# An antibody on a charged face of a bacterial lipoprotein

A charged protein surface is hard to recognize, because each group that a binder covers gives up water and needs a suitable partner in return. The site on this target, a bacterial periplasmic or secreted lipoprotein, mixed basic and acidic side chains across a helix, a strand and exposed loops. All structures and outcomes described here were computed, not measured.

Target sequence: MSISSREAIRKIEADGWYKAGQTGDHIHFKHPTKPGKATIPHPNKDLTIKTIRSIEKQTGVSLR

Starting antibody Fv: VH: EVQLVESGGGLVQPGGSLRLSCAASGFTSSNYEMHWVRQAPGKGLEWVASIVMNKGSTSYADSVKGRFTISADTSKNTAYLQMNSLRAEDTAVYYCAREDHGGLNPIGALHYWGQGTLVTVSS VL: DIQMTQSPSSLSASVGDRVTITCRASQSIRYYLAWYQQKPGKAPKLLIYSASTLQSGVPSRFSGSRSGTDFTLTISSLQPEDFATYYCQQYFNDYFTFGQGTKVEIK

In silico complex, binder last:
């Protein structure tokens, strides 16, 4: 089961996360009421399970 | 300063093959999606294929799947579209395009376009 | 597959008119919608992304809006240089699709 970075970004943006910056191919997101930062590598058509789990931990958003 | 240049268009018979190139210059990022979008004479825009330049992963429209192959040479910052088993309905201007996702720019819209290269499939 | 249905296919209007073009998605795409302008013999030009955000350098007479799966491009006061064909395009998923286009002709 794989998802693209576009899908991951879309799902966290639906939860209110917004693009706040970028380092290389890593896009950084913030949330107006949730602490911390989320990071998504983009573009990537097939995110690894490790990356999916990391984004889920950072955001509290299910990607699967 | 930023530029996309397509090349390789021309006249080809049905069932033939042709390879298009899209050379990018002036961009600072090496990892981006490159897209091919075509437009048949007098018709609308149709998305064809995309590739993540440094990872090589691809997506294809159903109309070209199995016949077209998109590829990349990151050392030349160039994407290619290998078109096999060409049909009359593949006649179009072929554009390459890419998003601009640096800084605070949004993800997904096609910010940069080349001027296109014409492919004519005719007997 | 997400279909984008654009209307009208063409329209004629006078300089100064308010022009409205609509695009309907076959499913929810939230705000992942772009508008492009294309003049004859030229590549498309991005006007609006995220349904309503104006691309840098695009005149403020262009605006975009969304209501559910219906999207609208508005030109508040049509100018002679706005003679063109306009396309919507969804980027909700990795398989982009465009509307059929709307040709705007100046009377």
């Amino acid at each position: 089961m794989s998802i693209s970075s576009r899908e991951a970004i879309r799902k966290i943006e639906a939860d209110g996360w917004y693009k706040a910056g970028q380092t290389g191919d890593h896009i950084h997101f913030k949330h107006p009421t949730k602490p911390g930062k989320a990071t998504i590598p983009h573009p990537n058509k097939d995110l690894t399970i490790k990356t999916i789990r990391s984004i889920e931990k950072q955001t509290g958003v299910s990607l699967r | 300063e930023v530029q996309l240049v397509e090349s390789g268009g021309g006249l080809v018979q049905p069932g033939g093959s042709l390879r298009l190139s899209c050379a990018a210059s002036g961009f600072t990022s090496s990892n981006y999606e490159m897209h091919w979008v075509r437009q048949a004479p007098g018709k609308g825009l149709e998305w064809v294929a995309s590739i993540v330049m440094n990872k090589g992963s691809t997506s294809y429209a159903d109309s070209v799947k199995g016949r077209f192959t998109i590829s990349a040479d990151t050392s030349k910052n160039t994407a290619y579209l290998q078109m096999n088993s060409l049909r009359a309905e593949d006649t179009a201007v072929y554009y390459c395009a890419r998003e601009d996702h640096g800084g605070l720019n949004p993800i997904g819209a096609l910010h940069y376009w080349g001027q296109g290269t014409l492919v004519t499939v005719s007997s | 597959d997400i279909q984008m249905t654009q209307s009208p296919s063409s329209l004629s209007a006078s300089v100064g008119d308010r022009v409205t073009i609509t695009c309907r998605a076959s499913q929810s795409i939230r705000y992942y919608l772009a508008w492009y302008q294309q003049k004859p013999g030229k590549a498309p030009k991005l006007l609006i992304y995220s349904a309503s955000t104006l691309q840098s350098g695009v005149p403020s007479r262009f605006s975009g809006s969304r209501s559910g799966t219906d999207f609208t491009l508005t030109i508040s006061s049509l100018q002679p240089e706005d003679f063109a064909t306009y396309y919507c395009q969804q980027y909700f998923n990795d398989y982009f699709t465009f509307g059929q286009g709307t040709k705007v002709e100046i009377k």

Antibody residues carry H: or L: for the heavy or light chain and are numbered sequentially along each; unprefixed residues are the target's. Each round was compared with the reference, the best design up to that point.

## The loops facing K45 and the helix

Round 1 combined E to K at position H:33, S to R at H:50, T to Y at H:58 and S to V at H:59. Computed binding went down sharply, and no reliable pose emerged. H:E33 had formed salt bridges with R6 and K45, while both serines hydrogen-bonded to K45. Placing cations beside these basic residues probably caused repulsion, although no edit was isolated.

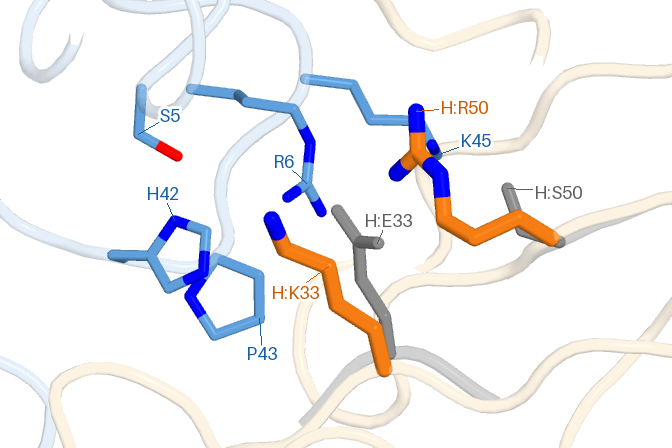
E to K at H:33 and S to R at H:50, overlaid on the earlier pose near R6 and K45, with old side chains gray, new ones orange and target residues blue. Here and below, any dashes link polar atoms that lie close in one sampled model; some don't hold up in repeat predictions, and the text doesn't count them.

Round 2 made S to E at position H:57, Y to D at L:32 and N to E at L:93, and was strongly disfavored by the calculation. The complex could not be placed with confidence. H:S57 had rested against K45, and L:Y32 had lain against R10 while hydrogen-bonding to E13. Aspartate there would lack the ring and might repel E13.

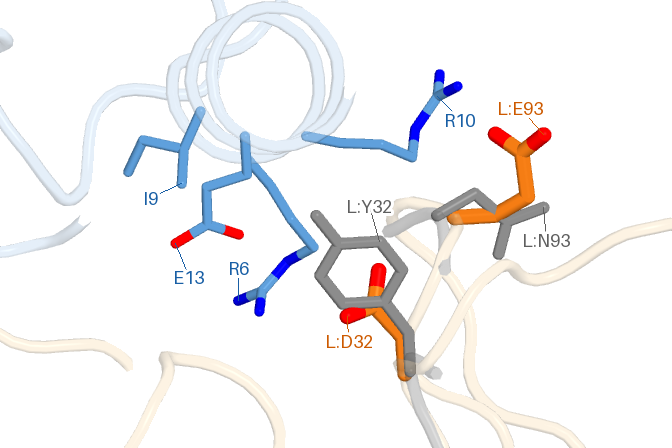
Y to D at L:32 and N to E at L:93, overlaid on the earlier pose near R6, R10 and E13.

In round 3, K to E at position H:55 accompanied Y to H at L:32, Y to W at L:91 and F to M at L:92. Computed binding fell steeply, leaving no dependable pose. The set reversed the charge paired with D25 and replaced the rings lying against R10; either could have been costly.

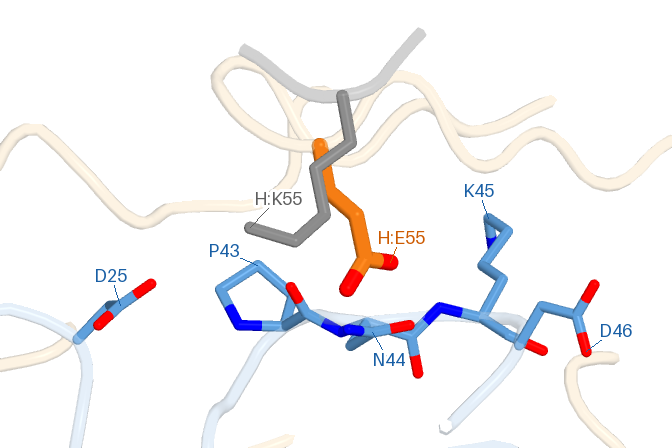
K to E at H:55, overlaid on the earlier pose near D25 and N44.

Round 4, K to R at position H:55 alone, left computed binding about level. Arginine still lay against N44 but lost the salt bridge to D25, suggesting that this pairing was dispensable.

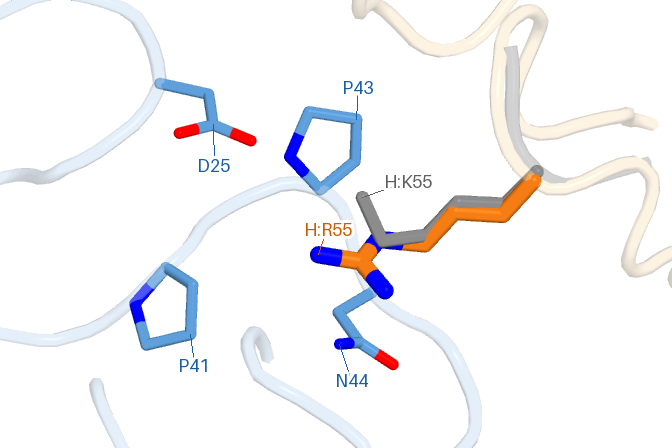
K to R at H:55, near D25 and N44.

## The surroundings of R6

Round 5 brought S to R at position H:50, E to S at H:99, F to Q at L:92 and N to T at L:93. The calculation heavily disfavored it and found no trustworthy pose. H:E99 had engaged R6 and H42, H:S50 had bonded to K45, and L:F92 had covered R10. Removing an acid while adding a base plausibly suited this cationic patch poorly.

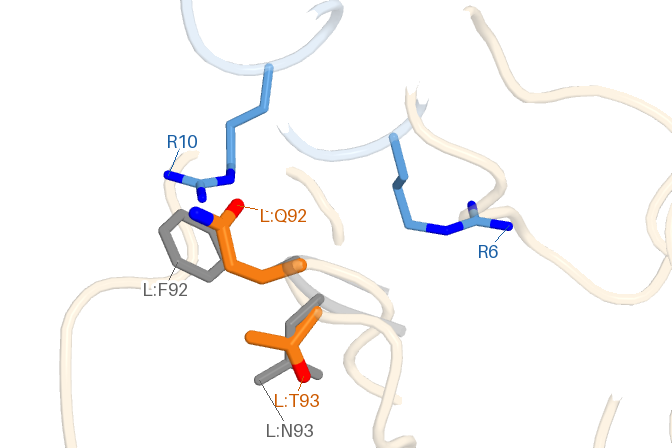
F to Q at L:92 and N to T at L:93, overlaid on the earlier pose near R6 and R10.

With E to I at position H:33 in round 6, computed binding went down. Isoleucine preserved the contact with P43 but gave up the salt bridges to R6 and K45, and hydrogen bonds to H42 and S4 disappeared elsewhere. Nonpolar bulk apparently could not replace the charge.

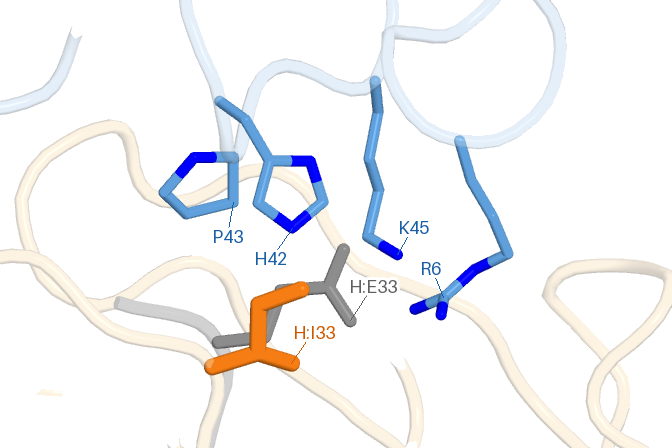
E to I at H:33, near R6, P43 and K45.

Round 7 changed G to D at position H:108. Computed binding went up greatly, and this became the reference. Glycine had only grazed R6, whereas aspartate formed a salt bridge with it and a hydrogen bond to H42. H:E99 lost those same interactions, so the benefit may have come from a better-placed carboxylate, along with new bonds from H:K55 and H:S57 to the backbone of P43 and K45.

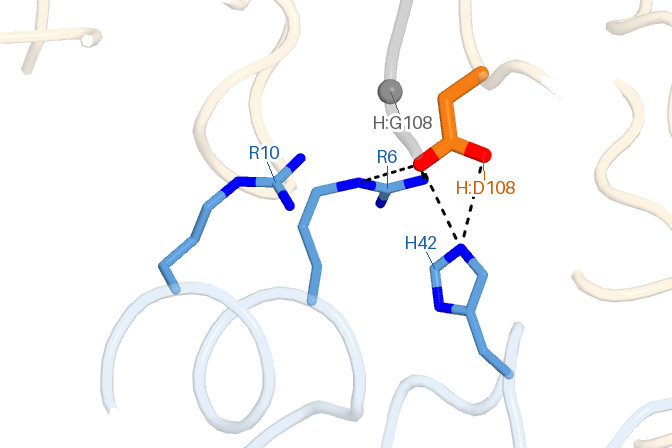
G to D at H:108, near R6 and H42.

## E13 and the surface around Q22

Round 8, R to L at position L:30, was disfavored by the calculation. In the reference, arginine formed a salt bridge with E13; leucine merely brushed R10. This acidic part of the helix seemed to prefer a countercharge.

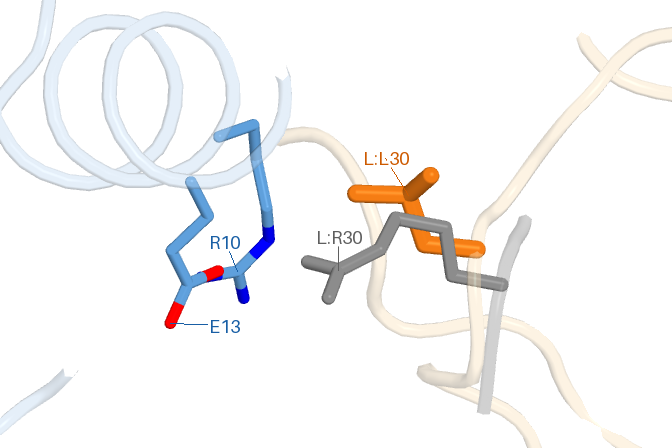
R to L at L:30, near R10 and E13.

Round 9 joined T to S at position H:58, H to R at H:101 and N to T at L:93. The calculation favored the set, which was carried forward. H:H101 had leaned on P43, while arginine only skimmed Q22, H42 and P43. The other positions remained marginal to the interface, so the contacts did not explain the gain.

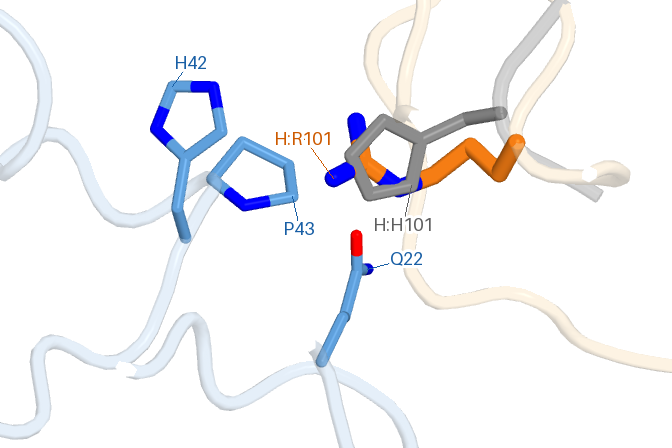
H to R at H:101, near Q22, H42 and P43.

In round 10, P to S at position H:106 made little difference to computed binding and was not retained. Proline had rested on Q22, and serine scarcely reached it or K19, implying that the ring contributed little.

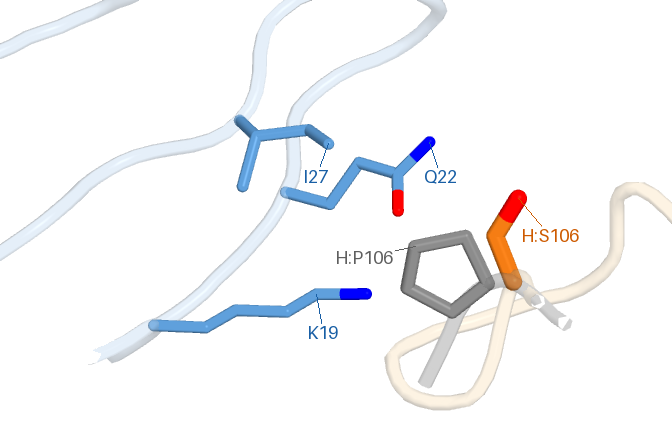
P to S at H:106, near K19 and Q22.

Round 11 combined N to Y at position H:31, S to N at H:57, G to D at H:103 and P to S at H:106. Computed binding rose, giving a new reference. H:Y31 extended its contact from D25 to G24, and H:N57 added hydrogen bonds to N44 and the K45 backbone. H:D103, at a previously unengaged position, paired backbone to backbone with G24, while H:S106 and the H:G102 backbone bonded to Q22. The broader polar network probably helped, but no single edit could be credited, and H:S106 alone had been neutral.

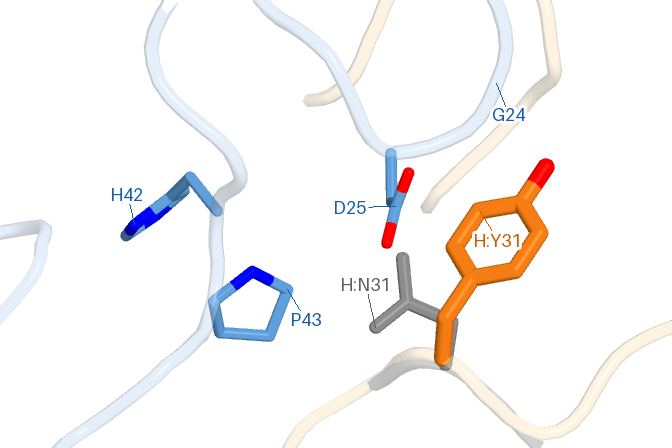
N to Y at H:31, near G24 and D25.

## The light chain along R10

Computed binding held roughly steady in round 12, after Y to G at position L:91, and the reference stood. The hydrogen bond to R10 came from the backbone and survived without the ring. Elsewhere, H:R101 gained bonds to Q22 and D25 as H:G102 and H:D103 lost theirs.

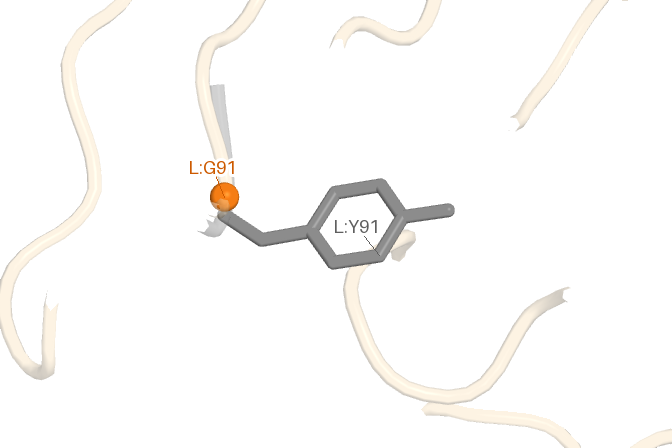
Y to G at L:91, with no target residue close enough to be drawn.

Round 13 made E to Q at position H:33, V to L at H:52 and Y to F at L:32. Computed binding dropped sharply, with no credible pose. These conservative-looking edits removed the charge facing R6 and K45, enlarged the side chain against P43 and K45, and deleted the hydroxyl suited to bonding R10 and E13. Their separate costs were unresolved.

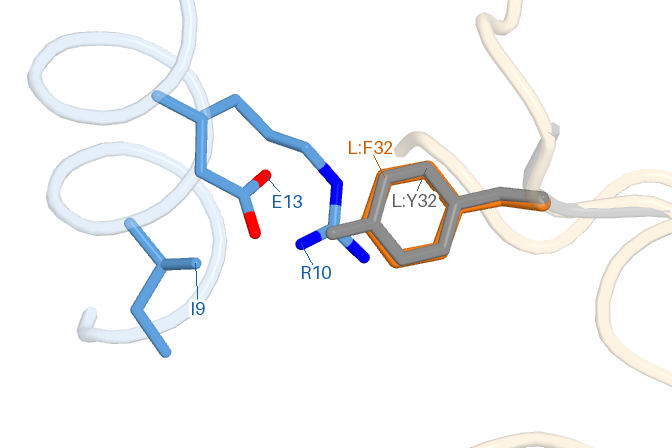
Y to F at L:32, overlaid on the earlier pose near R10 and E13.

Round 14, Y to R at position L:32 alone, was strongly disfavored by the calculation. Arginine made a salt bridge with E13, but tyrosine's packing and hydrogen bond with R10 vanished, as did the backbone bonds from L:Y91 and L:F92 to R10. Tyrosine probably suited this position because it could serve oppositely charged neighbors at once.

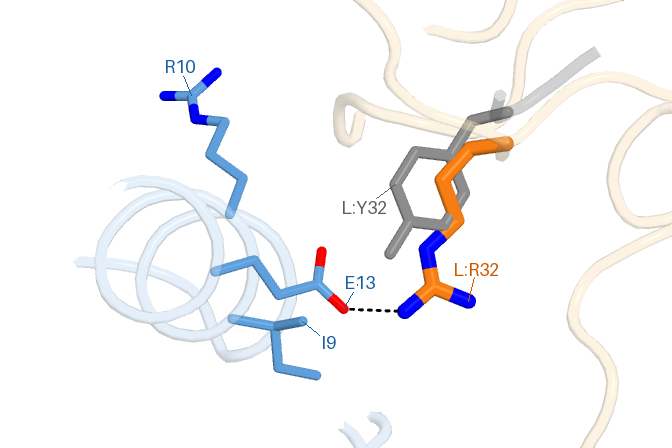
Y to R at L:32, near R10 and E13.

## The heavy chain along H42 to K45

In round 15, S to G at position H:58 sent computed binding down. Both residues hardly reached K45, but neighboring H:N57 lost its hydrogen bonds to N44 and K45, and new bonds from H:R101 evidently did not compensate. Glycine may have loosened the loop.

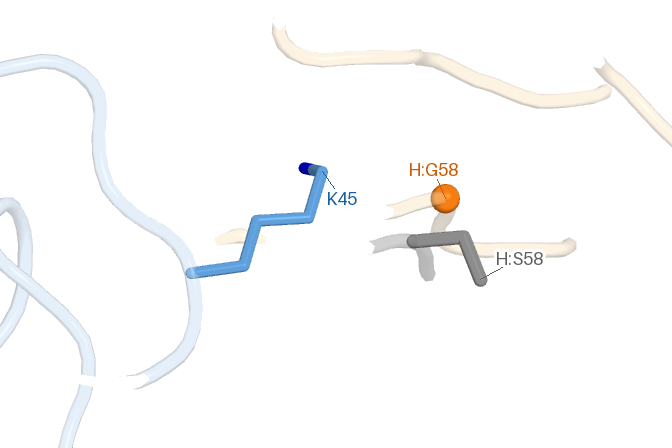
S to G at H:58, near K45.

Round 16 combined N to L at position H:57, D to F at H:108 and F to W at L:96. Computed binding went far down. H:L57 touched N44 and K45 without hydrogen bonds, and L:W96 lay against R6 as phenylalanine had. H:F108 contacted R6, I9, K19 and H42, but the salt bridge and hydrogen bond of aspartate were gone. Wider nonpolar contact seemed a poor substitute for polar pairing.

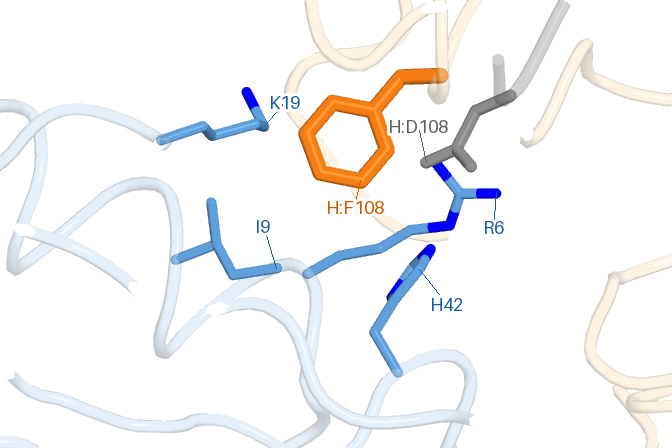
D to F at H:108, near R6, I9, K19 and H42.

## The whole interface

The best design was that of round 11, which also carried the edits of rounds 7 and 9. Its modelled interface was confident, and its computed binding far exceeded that of the starting design.

Its sequence: VH: EVQLVESGGGLVQPGGSLRLSCAASGFTSSYYEMHWVRQAPGKGLEWVASIVMNKGNSSYADSVKGRFTISADTSKNTAYLQMNSLRAEDTAVYYCAREDRGDLNSIDALHYWGQGTLVTVSS VL: DIQMTQSPSSLSASVGDRVTITCRASQSIRYYLAWYQQKPGKAPKLLIYSASTLQSGVPSRFSGSRSGTDFTLTISSLQPEDFATYYCQQYFTDYFTFGQGTKVEIK

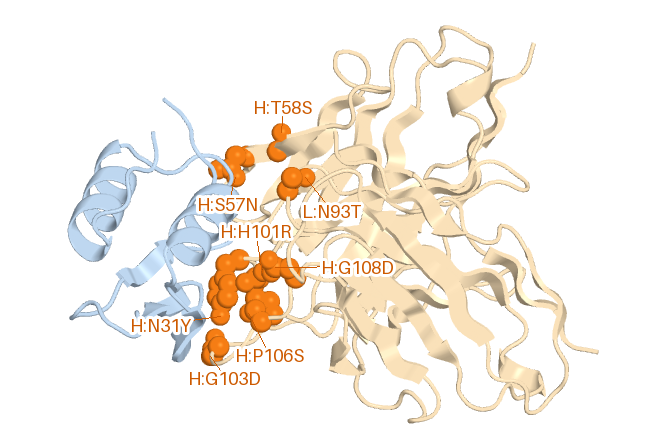
The whole complex, with the target pale blue, the antibody pale orange and side chains that differ from the start as orange spheres.

The predictions favored acids at H:33 and H:108 to meet R6, K45 and H42, tyrosine at L:32 to span R10 and E13, and a cation at L:30 for E13. The favored design also held K45 and N44 with small polar residues at H:50, H:57 and H:59, bonded to Q22 and G24 through the third heavy-chain loop, and laid L:F92 and L:F96 against R10 and R6, although these features were not tested individually.

The calculations argued against exchanging charged partners for hydrophobic ones, placing glycine at H:58, and sacrificing the contacts around R10 for a new salt bridge. Sets that added positive charge near R6 and K45 were also disfavored.